Design review of a minibinder against a Campylobacterales glycosyltransferase

The starting design is a 65-residue minibinder that lays two helices against a glycosyltransferase from Campylobacterales, leaving a charged tail free.

Target: MNILHTETLKSWGGGQNKVLNEMKLMRELGHKVFLFANPNTQIAQRAENLGFEVIACEMSKKTYHQSIPKLFSIVKKYHIHCVITHDSTDSWIGVATRILCRLNGIRTIFIRERHNLYPIKGFLSKALHTHLFDKILYISEAVGEYLEQIGVPESKLFISQAPLILQA

Starting binder: MADDVLDLLEELKELFKQSGDDDEEFEDFKSIYKVIKKYLKKKKKGGKKKDKDDDKDKKKKKKKD

Binder helix 1 rests on target I99, F123 and L124. Helix 2 runs from target K61, Y64 and W92 across A96 to L103 and N104. All structures and binding outcomes here are predictions from modeled complexes, not measurements. Mutations always refer to the binder.

Trial 1 is L15→E + I32→V + K58→L. L15 touches target F123, I32 sits among target Y64, I68, W92, V95 and A96, and K58 is in the free tail. This variant is predicted to bind about as tightly as the start, which remains the running best. E15 still meets F123 and V32 keeps only W92 and A96, suggesting that isoleucine's extra reach is dispensable.

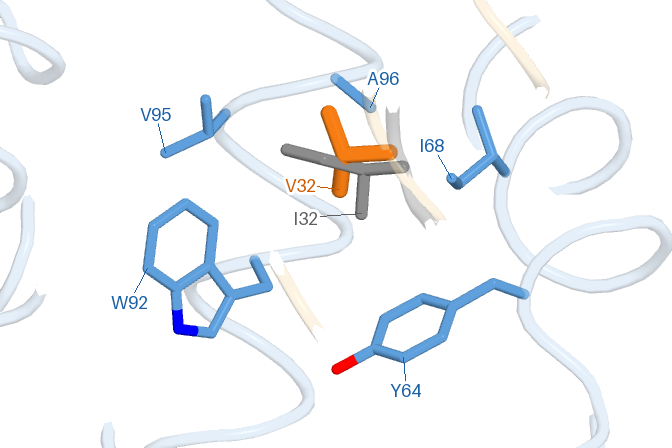
I32→V beside target Y64, I68, W92, V95 and A96, with the old side chain gray, the new one orange and target residues blue. These views use one predicted model apiece and draw its polar contacts as dashes; some don't hold up in repeat predictions, and the text doesn't count them.

Trial 2 is L15→E + Q18→E + D65→L. Of these, only L15 has a steady partner, target F123. The model shows parity in affinity with the running best. E15 again lies against F123, probably through its nonpolar stem, and the other two stay off the target.

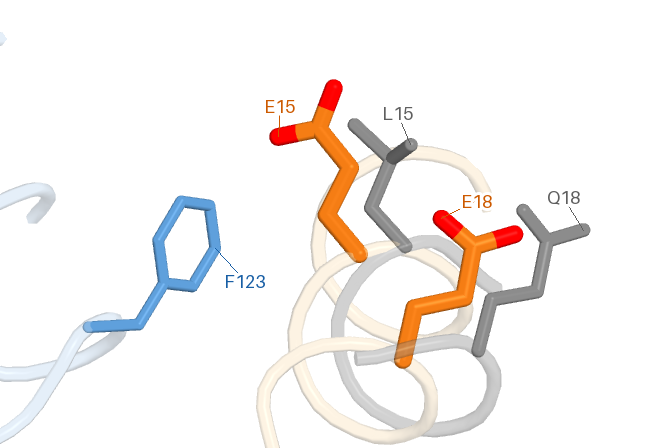
L15→E and Q18→E, with target F123.

Trial 3 is M1→S + V5→D + L15→E. M1 grazes target R102, V5 rests on target I99, and L15 on F123. Together they produce a large predicted gain in binding, and this becomes the running best. D5 keeps I99 and forms a salt bridge with target R98, while binder A2 settles against target R102 and binder L8 against target H131 and L132. Since L15→E appeared in two neutral trials, the new charge pair is a plausible cause, though M1→S may contribute.

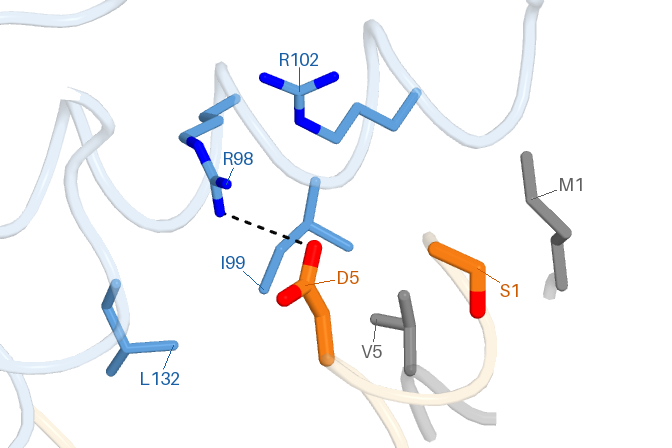
V5→D and M1→S, with target R98, I99, R102 and L132.

Trial 4 is L6→A + F26→L + Y39→K. L6 brushes target I99 and L103, F26 touches target L124, and Y39 covers target L100 and L103 while hydrogen bonding to N104. The set renders the binder far less potent in prediction. L26 keeps L124, but K39 retains only L100, and the bridge from binder D5 to R98 disappears. Lysine probably substitutes poorly for a ring on this leucine patch.

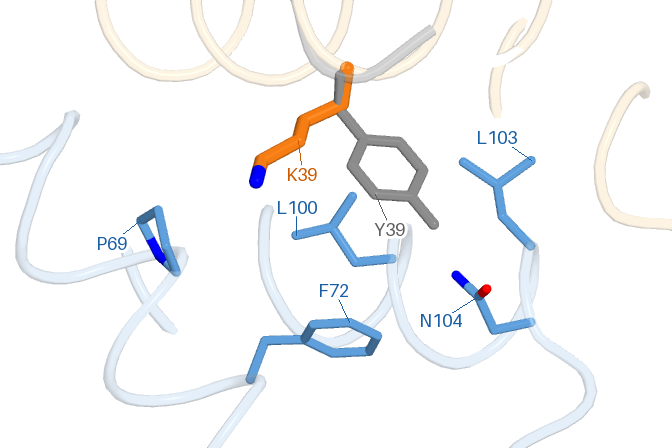
Y39→K, with target P69, F72, L100, L103 and N104.

Trial 5 is L12→A + E25→M + D28→L. L12 contacts target F123, L124 and A127. E25 hydrogen bonds to target W92 and S125, and D28 pairs with target K61 and hydrogen bonds to Y64. The binder is expected to bind far less avidly. No reliable pose emerges, so blaming the loss of a hydrophobic anchor and both carboxylates is only inference.

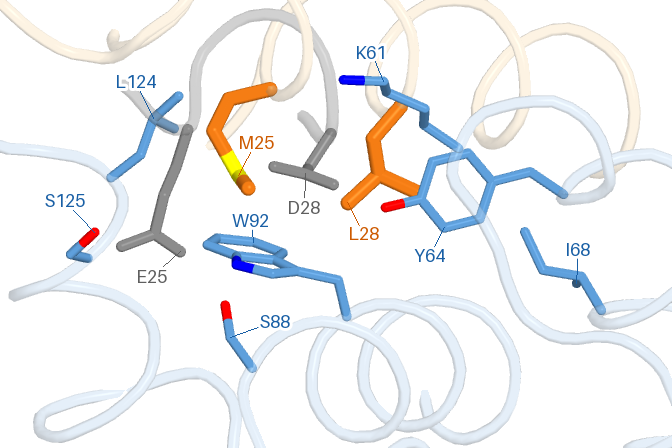
D28→L and E25→M, with target residues including K61, Y64, W92 and S125.

Trial 6 is E25→K + F29→Y + K43→E. E25 bonds to target W92 and S125, F29 lies against target W92 and L124, and K43 bonds to the backbone of target L103. The computed result is a loss in affinity. K25 finds target S88 but sits near the positive K61, Y29 loses W92, and E43 disengages. Repulsion, poorer packing and the missing hydrogen bond could each contribute.

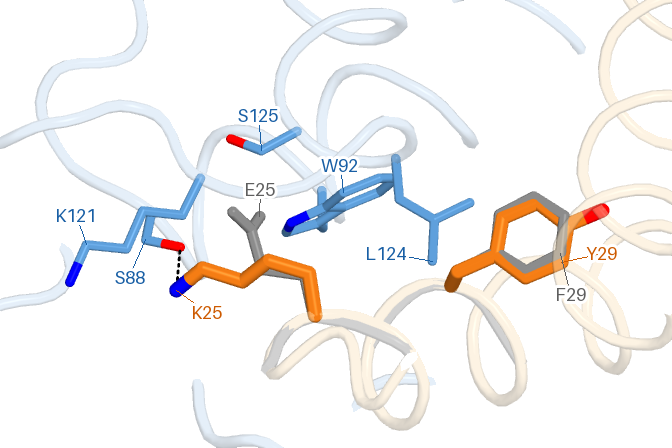
E25→K and F29→Y, with target S88, W92, K121, L124 and S125.

Trial 7 is A2→R + E15→M + D28→S. A2 sits against target R102 and L103, E15 against target F123, and D28 against target K61, Y64 and W92. This variant is predicted to bind less tightly than the running best. M15 keeps F123 and S28 still bonds to Y64, but the K61 salt bridge is gone and R2 has no steady partner. Both changes plausibly suit the target's positive charges less well.

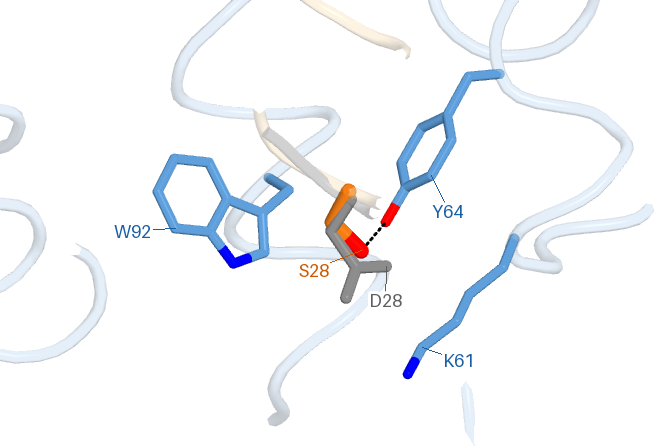
D28→S, with target K61, Y64 and W92.

Trial 8 is D28→W + F29→H + I36→Y. D28 pairs with target K61, F29 touches target W92 and L124, and I36 meets target A96 and I99. The model shows a large loss in affinity and cannot place the binder with confidence. Bulky rings at 28 and 36 may crowd the interface, while histidine makes 29 more polar.

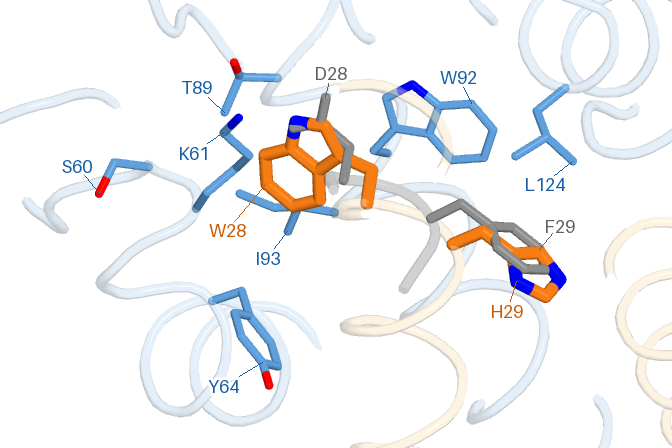
D28→W and F29→H, with target residues including K61, Y64, W92 and L124.

Trial 9 is L12→I + I32→A + I36→V. L12 reaches target F123, L124 and A127, I32 reaches target Y64, I68, W92 and A96, and I36 reaches A96 and I99. These produce a large predicted loss in binding. I12 lets go of A127, A32 only skims the surface, and V36 loses I99. The combined trimming probably leaves the hydrophobic center underfilled.

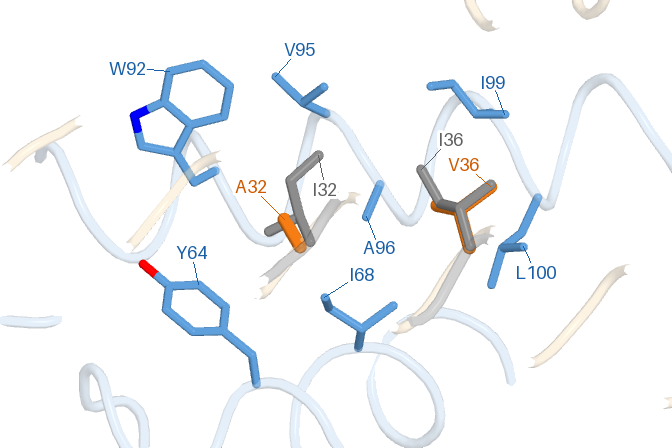
I32→A and I36→V, with target residues including I68, W92, A96 and I99.

Trial 10 is E15→V + E25→H + Y39→I. E15 touches target F123, E25 bonds to target W92 and S125, and Y39 spans target L100, L103 and N104. The set renders the binder far less potent in the model. V15 adds target L124 and H25 keeps the W92 bond, but I39 holds only L100. The pose shifts and binder D5 loses R98, hinting that the tyrosine helps keep both helices seated.

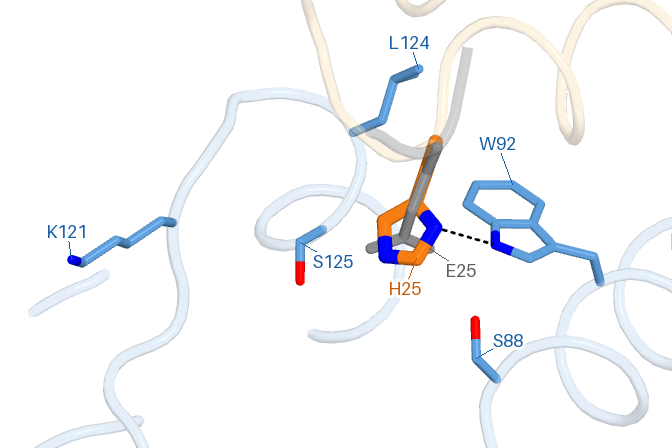
E25→H, with target S88, W92, K121, L124 and S125.

Trial 11 is L8→Q + E15→S + Y39→F. L8 rests on target H131 and L132, E15 on target F123, and Y39 bonds to target N104 beside L100 and L103. The binder is expected to bind less avidly. F39 keeps both leucines and adds target F72, but has no hydroxyl for N104. Q8 makes only slight contact and the bridge to R98 lapses, so the cost may lie in either helix.

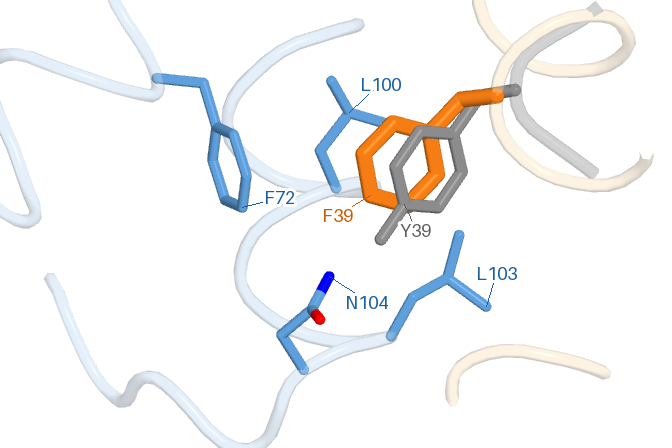
Y39→F, with target F72, L100, L103 and N104.

Trial 12 is F26→A + D28→P + V35→I. F26 touches target L124, D28 engages target K61, Y64 and W92, and V35 meets target H65 and I68. The computed result is a loss in affinity. A26 hardly reaches L124, and I35 exchanges H65 for Y64. P28 keeps the aromatic packing but neither polar link, and proline may also strain the helix.

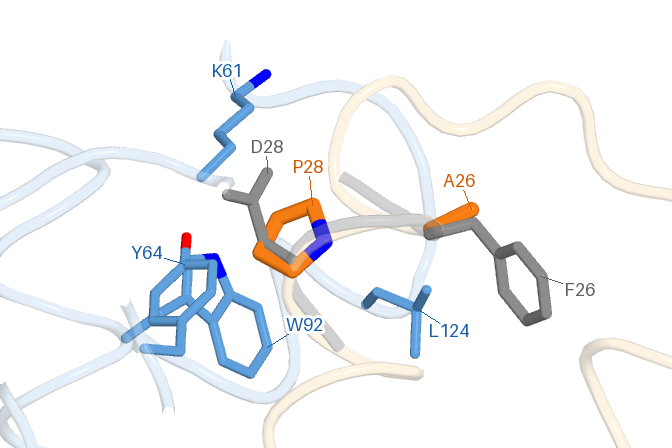
D28→P and F26→A, with target K61, Y64, W92 and L124.

Trial 13 is E15→M + E25→N + L40→D. E15 touches target F123, E25 bonds to target W92 and S125, and L40 rests on target L103. This variant is predicted to bind far less tightly than the running best. M15 spreads onto target A127, H131 and L132, but N25 makes no hydrogen bond, D40 leaves the surface, and binder D5 loses R98. A carboxylate is probably a poor partner for L103.

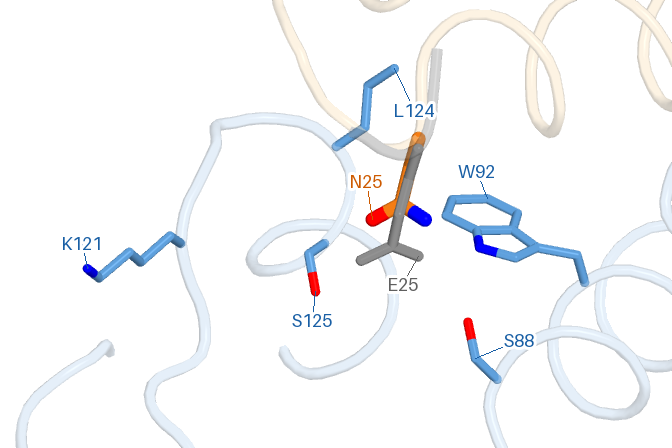
E25→N, with target S88, W92, K121, L124 and S125.

Trial 14 is L8→I + E25→N + I32→V. L8 lies on target H131 and L132, E25 bonds to target W92 and S125, and I32 sits among target Y64, I68, W92 and A96. The model shows parity in affinity, and the running best stands. I8 keeps both partners, N25 bonds to W92, and V32 holds W92 and A96. Asparagine thus seems tolerable at 25, which points toward the other mutations in trial 13.

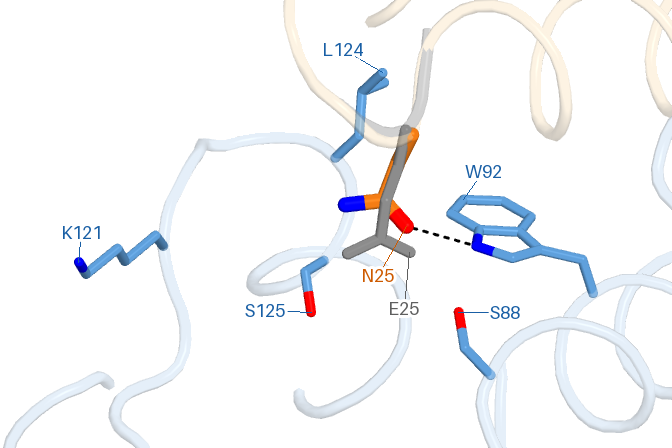
E25→N, shown with target S88, W92, K121, L124 and S125.

Trial 15 is F16→W + E25→K + F29→R. F16 touches target F123, E25 bonds to target W92 and S125, and F29 lies against W92 and target L124. These produce a large predicted loss in binding, with no dependable pose. Arginine on a hydrophobic patch and lysine near target K61 are plausible causes, as is the bulk of W16.

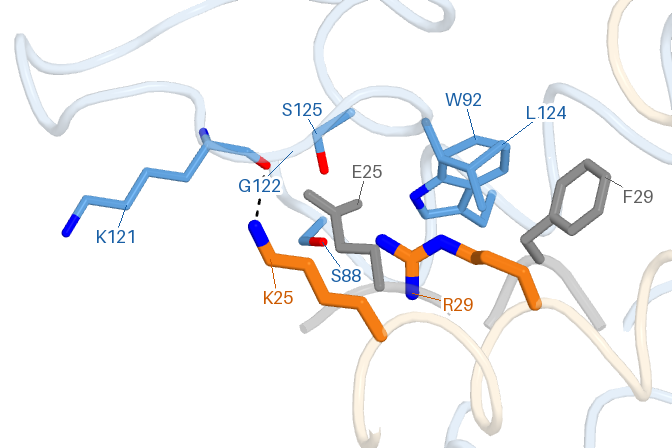
E25→K and F29→R, with target residues including W92, K121, L124 and S125.

Trial 16 is F16→V + I32→V + D51→N. F16 touches target F123, I32 contacts target Y64, I68, W92 and A96, and D51 is in the free tail. The set renders the binder more potent in prediction and becomes the running best. V16 meets both F123 and L124, V32 keeps W92 and A96, and binder E24 gains a backbone hydrogen bond with target K61. Since I32→V appeared in two neutral trials, closer seating around V16 is a reasonable guess, but no variant isolates it.

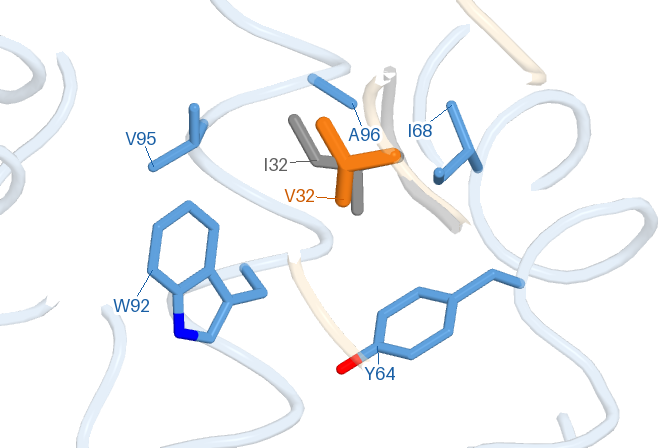
I32→V, with target Y64, I68, W92, V95 and A96.

The best design overall is that of trial 16, carrying M1→S + V5→D + L15→E + F16→V + I32→V + D51→N. It has a confidently modeled interface and is predicted to bind far better than the start.

Final binder: SADDDLDLLEELKEEVKQSGDDDEEFEDFKSVYKVIKKYLKKKKKGGKKKNKDDDKDKKKKKKKD

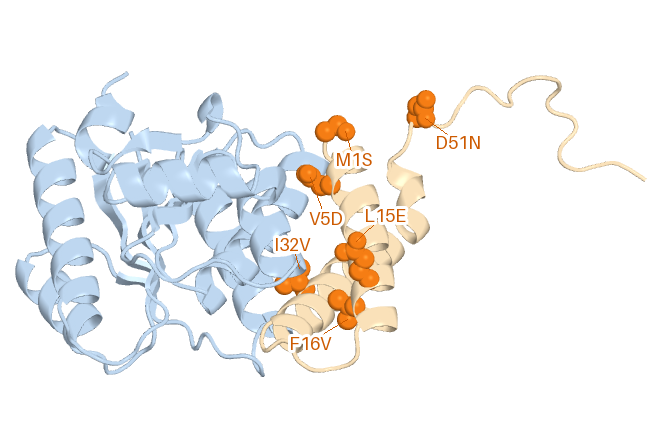
The final complex, target pale blue and binder pale orange, with side chains that differ from the start as orange spheres.

The predictions favor a hydrophobic center bordered by acids that meet the target's positive charges, though every trial combines mutations and single positions remain uncertain. On binder helix 1, they favor a small residue at 2, aspartate at 5 for target R98 and R102, and aliphatic side chains at 8, 12 and 16 for the target surface from F123 to L132. Position 15 tolerates glutamate.

On helix 2, they favor glutamate or asparagine at 25 for target W92, aspartate at 28 for target K61 and Y64, and phenylalanine at 26 and 29 against target L124. Valine or isoleucine at 32 and isoleucine at 36 cover target A96. Tyrosine at 39, leucine at 40 and lysine at 43 hold the target's L103 and N104 end. The changes to avoid are those that accompany predicted losses: positive charge at 2, 25 or 29, alanine at 12, 26 or 32, acids at 40 or 43, and replacement of D28 or Y39.